Substitutions in a minibinder against a bacterial DUF1284 domain-containing protein

Target, a bacterial DUF1284 domain-containing protein: MSYINLRPHHFLCIPGYKGYGYSKKFEVNMEKVIKSLTQGVNVKITLGNDDICEHCLSPNSSLCSQAYTEKLDSTVMGILGLKEGEVVDFQEKIDVLKKIMTPLAHQKICKQCVWMKKGLCADTFKK

Starting minibinder: SITPAQLIRMTITLLRMIYRLNIMIDRLENGPEPDSPESKRMIAMLERMIEELSEMIVDLWDRAN

This is the structural model for those sequences.
Amino acid sequence: MSYINLRPHHFLCIPGYKGYGYSKKFEVNMEKVIKSLTQGVNVKITLGNDDICEHCLSPNSSLCSQAYTEKLDSTVMGILGLKEGEVVDFQEKIDVLKKIMTPLAHQKICKQCVWMKKGLCADTFKK
Amino acid sequence: SITPAQLIRMTITLLRMIYRLNIMIDRLENGPEPDSPESKRMIAMLERMIEELSEMIVDLWDRAN
Repeated sequence: MSYINLRPHHFLCIPGYKGYGYSKKFEVNMEKVIKSLTQGVNVKITLGNDDICEHCLSPNSSLCSQAYTEKLDSTVMGILGLKEGEVVDFQEKIDVLKKIMTPLAHQKICKQCVWMKKGLCADTFKK
Repeated sequence: SITPAQLIRMTITLLRMIYRLNIMIDRLENGPEPDSPESKRMIAMLERMIEELSEMIVDLWDRAN
């Protein structure tokens, strides 16, 4: 069985993705991942680098701050009840997340993310 | 002072409270009298509580930084 490997905090990012990324390879990969998720391919919960991280910029990029992203991962794992290695339906978890997350909390929690600073994610959890 | 573990735990608690309030709103909106003055007043109160909980999350993350 094939899966999309996702770390938990990417559940906050994917619904608002607007086609911008670190590179064209990243953008092509992100679009493939989103297409797979839309077609119902399941997610395997992964800690550390996932299928989106495969095409990120250099490992020494400030966008890859491990301490910050680990706090986001732990928060999303707790609110969605996710466990590492668990196979889940992406849209089912997003539907639950939309009843949990508010725009104000999302903007604050993700404040250090380059995408949030650029205003690219602000509409993700608006009603 | 707030540790990272405390921040995460408190944030999850507040978000779970928001979830429960949104479930209550859904039940009123999909219930028998969604447009009654009583239902609208209750929904407005629940929405205000969600706003307050969201502000508490903001304050927590501000204190952690």

All structures and effects described here come from computation, and none has been measured experimentally.

1. E55R replaces a glutamate on binder helix 2 that only grazes target L104. The substitution is predicted to strengthen binding, and the variant becomes the parent sequence, the best so far and the basis for the next round. R55 makes similarly marginal contact, so the contacts do not explain the gain.

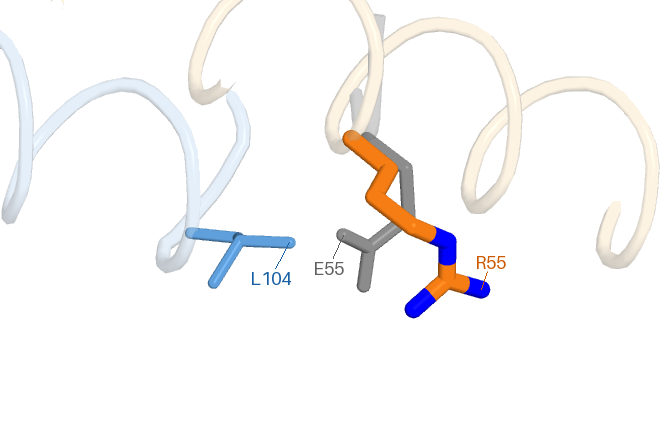
E55R beside target L104, with the old side chain in gray, the new one in orange and the target in blue. These views use one predicted model apiece and draw its polar contacts as dashes; the text counts only contacts that most of the models share.

2. Q6E alters a helix 1 glutamine with no consistent target contact. Predicted binding is essentially unchanged, and the parent sequence is kept. E6 also stays clear of the target, which probably makes the added charge unimportant.

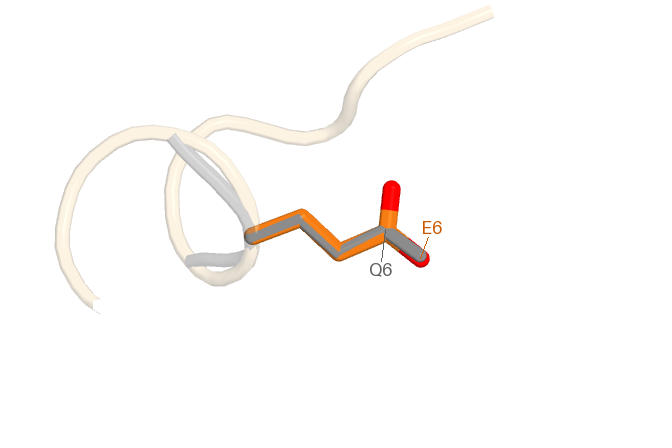
Q6E, with no target residue near enough to be drawn.

3. L7I changes a helix 1 leucine that brushes target K71. It is expected to hurt considerably and is dropped. I7 has no persistent contact, while binder W61 now lies against K71. These small shifts hardly account for the loss, although isoleucine's branching near the backbone may disturb the binder's own packing.

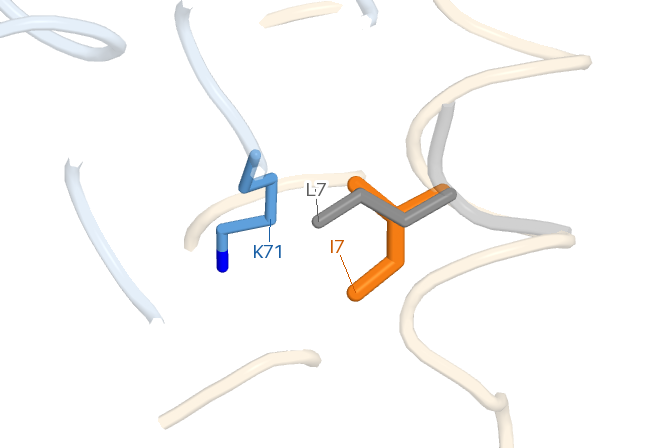
L7I near target K71.

4. I8A+I18T+D62L affects both binder helices. I8 rests on target K71 and S74, I18 rests on target T102, and D62 forms a salt bridge with target K108. The set is predicted to weaken binding greatly and is discarded. No reliable binding mode emerges. Lost nonpolar surface and the lost charge pair are plausible causes that cannot be separated here.

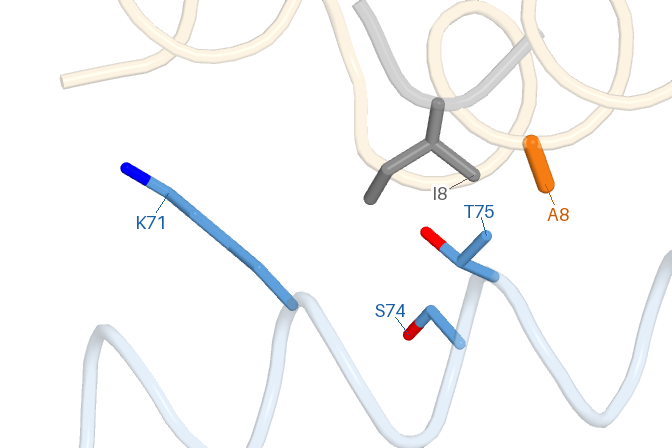
I8A with target K71, S74 and T75.

5. I12F replaces the helix 1 isoleucine seated against target T75, G78 and I79. Predicted binding weakens sharply, so I12 stays. The variant cannot be placed on the target with confidence. Because glycine has no side chain, the helices can approach closely at G78, probably leaving too little room for a ring.

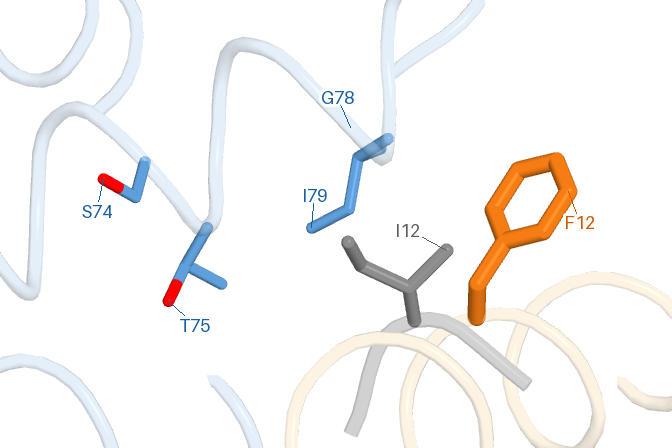
I12F with target S74, T75, G78 and I79.

6. In L15M+I23T+I57F, binder L15 initially contacts target I79, I100 and M101, I23 grazes target K99, and I57 meets target A105 and I109. The combination is expected to hurt badly and is not kept. T23 and F57 retain their partners, but M15 loses M101. Binder I8 also loses target K71, and I12 loses T75 and I79. New contacts from binder I18, W61 and N65 to target I100, T75 and K71, respectively, apparently cannot offset this loosening of helix 1.

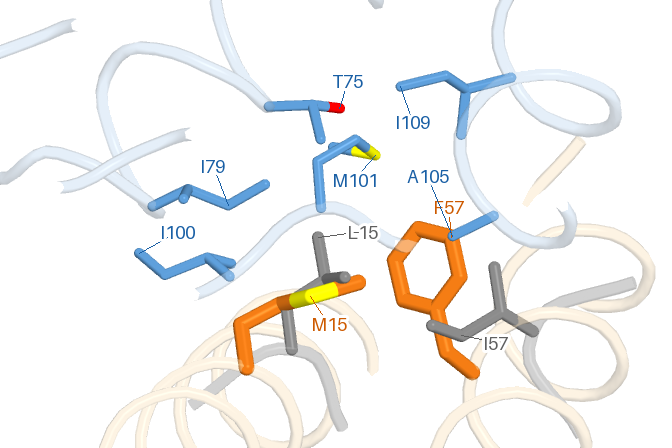
L15M and I57F with target T75, I79, I100, M101, A105 and I109.

7. L15I+I18V changes the same leucine, on target I79, I100 and M101, and the isoleucine on target T102. A large predicted weakening leaves the parent sequence in place. The modelled placement is unreliable. Both new side chains stay hydrophobic, suggesting that shape or reach matters at one or both sites.

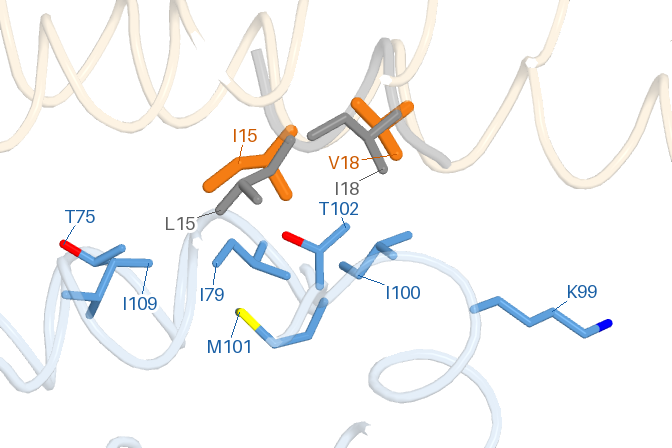
L15I and I18V with target residues including I79, I100, M101 and T102.

8. I8V+M45R shortens the binder side chain on target K71 and S74 and replaces a helix 2 methionine with no regular target contact. The pair is expected to help and enters the parent sequence. V8 keeps both partners, and R45 stays off the target. Binder P4 gains contact with target K71, and binder T11 with target T75. Valine may let helix 1 settle closer, but neither substitution is tested alone.

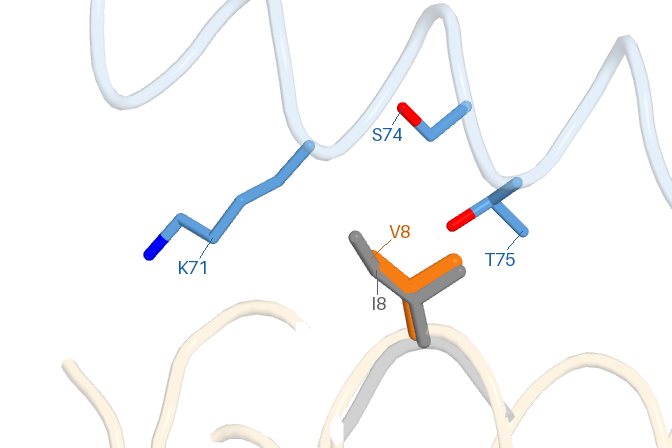
I8V with target K71, S74 and T75.

9. P4Q+I18V+W61Y replaces binder residues lying against target K71 (P4), T102 (I18), and L72, K108 and I109 (W61). It is predicted to weaken binding severely and is set aside. No dependable arrangement of the complex is found. Valine and tyrosine offer less nonpolar surface than their predecessors, but the loss cannot be assigned to one position.

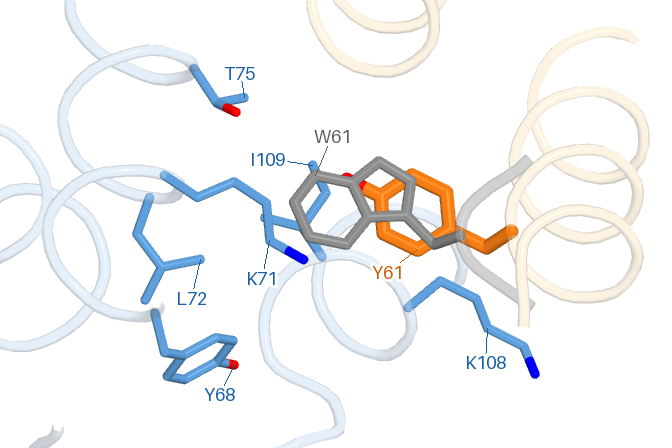
W61Y with target Y68, K71, L72, T75, K108 and I109.

10. R16N replaces a helix 1 arginine that hydrogen-bonds to the backbone of target G78. Little change in binding is predicted, and R16 is retained. The shorter N16 loses the bond and only skims target I79. The bond thus seems to add little, perhaps because water competes for it.

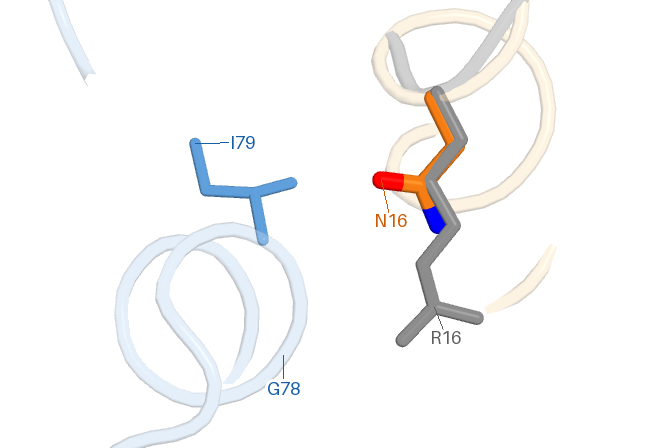
R16N beside target G78 and I79.

11. Q6E is applied to the current parent sequence, where Q6 still lacks a stable target contact. It is expected neither to help nor to hurt and is not adopted. E6 finds no partner, and binder T11 loses its contact with target T75, apparently at little cost.

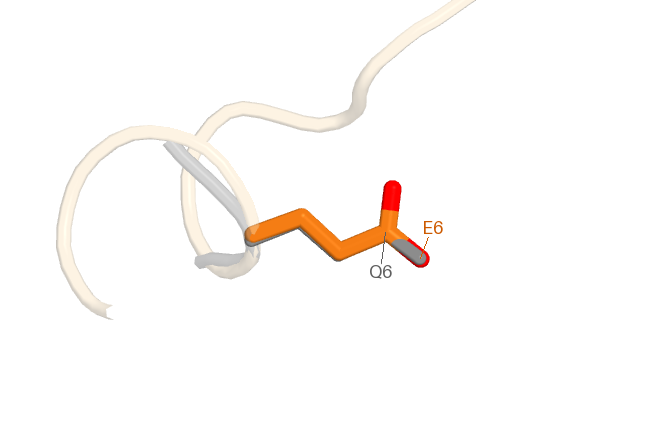
Q6E in the updated parent sequence, with no target residue close enough to show.

12. L15H+V58E+W61L changes three hydrophobic binder residues. L15 touches target I79, I100 and M101, V58 touches L104 and K108, and W61 touches L72, K108 and I109. Binding is predicted to weaken drastically, and the set is rejected. The variant has no trustworthy placement. Two polar groups at largely nonpolar sites, together with the loss of the indole ring, could explain this.

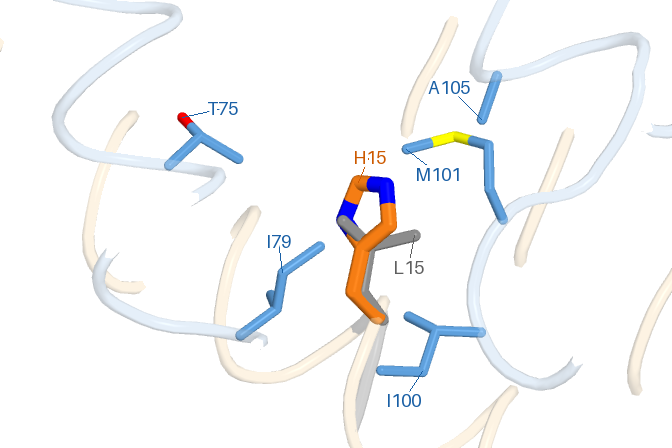
L15H, with the variant laid onto the earlier design's pose, among target T75, I79, I100, M101 and A105.

13. I12V removes one carbon from the binder side chain on target T75, G78 and I79. Predicted binding holds about level, and the parent sequence stands. V12 keeps all three partners, although binder T11 loses target T75. A short, branched side chain appears sufficient here.

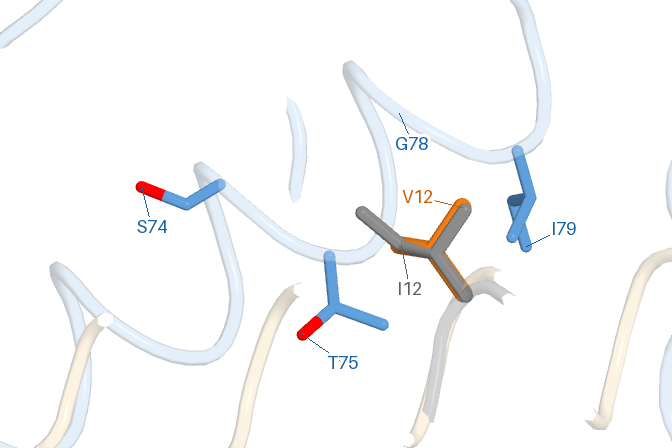
I12V with target S74, T75, G78 and I79.

14. I12M places a longer, unbranched side chain at the same site on target T75, G78 and I79. This is expected to hurt substantially, so isoleucine remains. M12 reaches G78 and I79 but not T75. Taken with the phenylalanine and valine results, this suggests that the site needs a compact residue branched at the beta carbon.

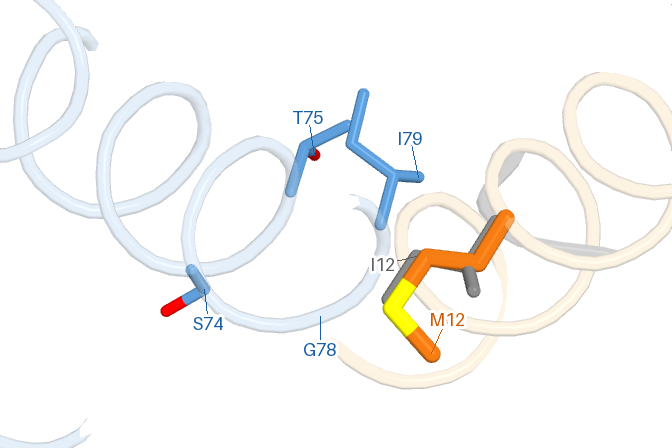
I12M with target S74, T75, G78 and I79.

15. T11S+L15F+L46F changes binder T11, on target T75, and L15, on target I79, I100 and M101, along with L46, which has no lasting target contact. The set is predicted to strengthen binding and forms the new parent sequence. F15 keeps leucine's partners and adds target T75 and A105, while S11 only brushes T75 and F46 remains off the interface. Binder I18 gains target I100, and W61 gains target Y68 and K71. The ring probably fills the hydrophobic hollow more completely, though this round cannot isolate its effect.

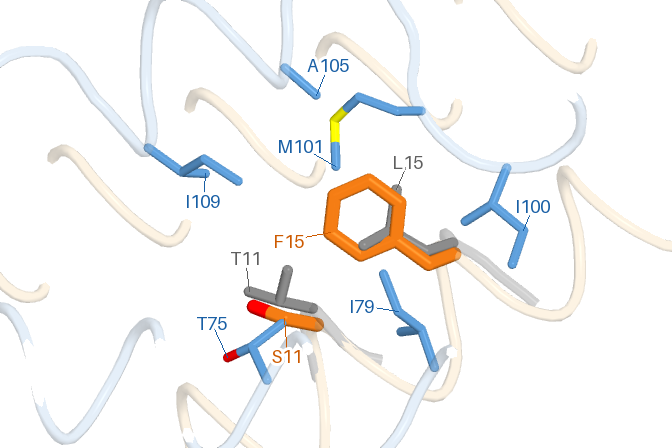
L15F and T11S with target T75, I79, I100, M101, A105 and I109.

16. In P4A+S54F+R55F, binder P4 starts against target K71, S54 touches and hydrogen-bonds to target T102, and R55 grazes target L104. The variant is expected to bind far more weakly and is abandoned. Its position on the target is uncertain. F54 cannot make serine's hydrogen bond and may crowd the T102 loop, but the other substitutions could contribute.

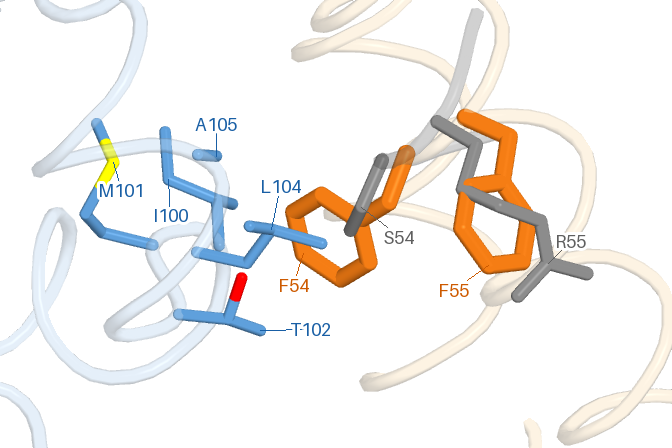
S54F and R55F with target I100, M101, T102, L104 and A105.

17. F15L reverts the binder residue that contacts target T75, I79, I100, M101 and A105, leaving S11 and F46 in place. Predicted binding weakens, and F15 is kept. Leucine no longer reaches T75 or A105. Binder W61 and N65 both lose target Y68, and N65 loses a hydrogen bond to target K71. This single reversion supports a contribution from the ring itself in round 15.

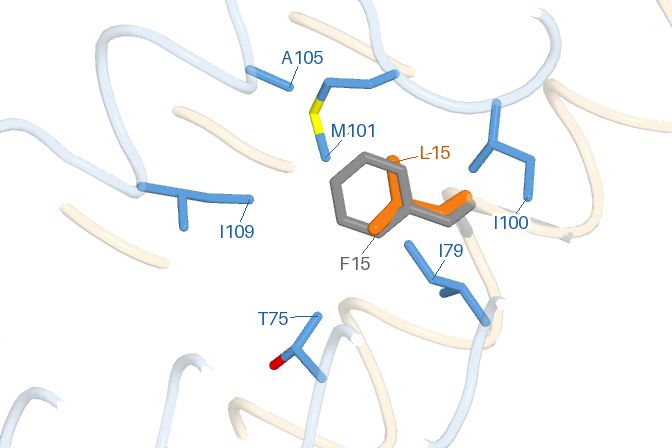
F15L with target T75, I79, I100, M101, A105 and I109.

18. I18V+V58E+N65W changes binder I18, on target I100 and T102, V58, on target L104 and K108, and the terminal N65, which touches target Y68 and hydrogen-bonds to K71. The combination is expected to hurt greatly and is not carried forward. V18 loses T102, and E58 loses L104 while forming a salt bridge with K108. W65 lies against target Y68, K71 and K111 without the hydrogen bond. Binder F15 gains target I109 and D62 pairs with K111, but W61 and D62 no longer lie against K108. The added contacts seemingly fail to replace the lost close packing.

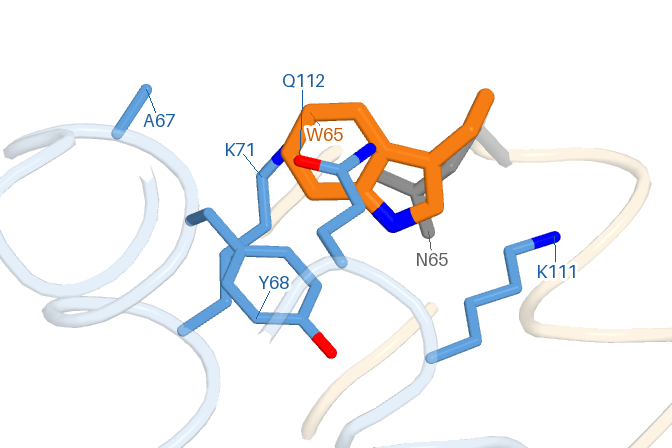
N65W with target A67, Y68, K71, K111 and Q112.

The best design overall comes from round 15 and carries I8V+T11S+L15F+M45R+L46F+E55R. It is predicted to bind much more strongly than the starting minibinder, with a confidently modelled interface.

Final minibinder: SITPAQLVRMSITLFRMIYRLNIMIDRLENGPEPDSPESKRMIARFERMIEELSRMIVDLWDRAN

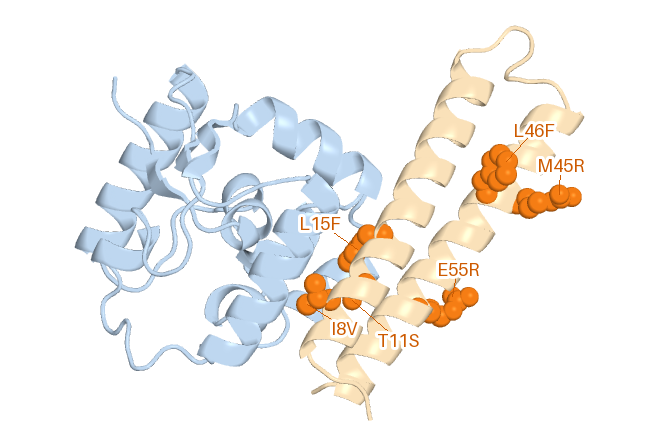
The final complex, with the target in pale blue, the binder in pale orange and side chains that differ from the start as orange spheres.

The predictions favor a closely fitted hydrophobic center. Binder position 15 does better with phenylalanine than leucine against target T75, I79, I100, M101 and A105. Position 12 favors isoleucine or valine over target G78, and valine suffices at position 8 against K71 and S74. Around this center, binder I18 and Y19 cover the target's K99–T102 stretch, V58 covers L104 and K108, and W61 spans Y68, K71, L72, K108 and I109. Replacements of I18, V58 and W61 all fare poorly, though only ever in combinations.

The modelled polar contacts pair binder D26 and D62 with target K99 and K108. Hydrogen bonds join binder N22, S54 and N65 to the target's K99 backbone, T102 and K71, respectively. None of these is tested alone, whereas the bond from binder R16 appears dispensable. Away from the main contacts, the predictions accept glutamine or glutamate at binder position 6 and prefer arginine to glutamate at 55. They argue against phenylalanine or methionine at 12, isoleucine at 7, and combinations that shrink the hydrophobic contact residues or make them polar.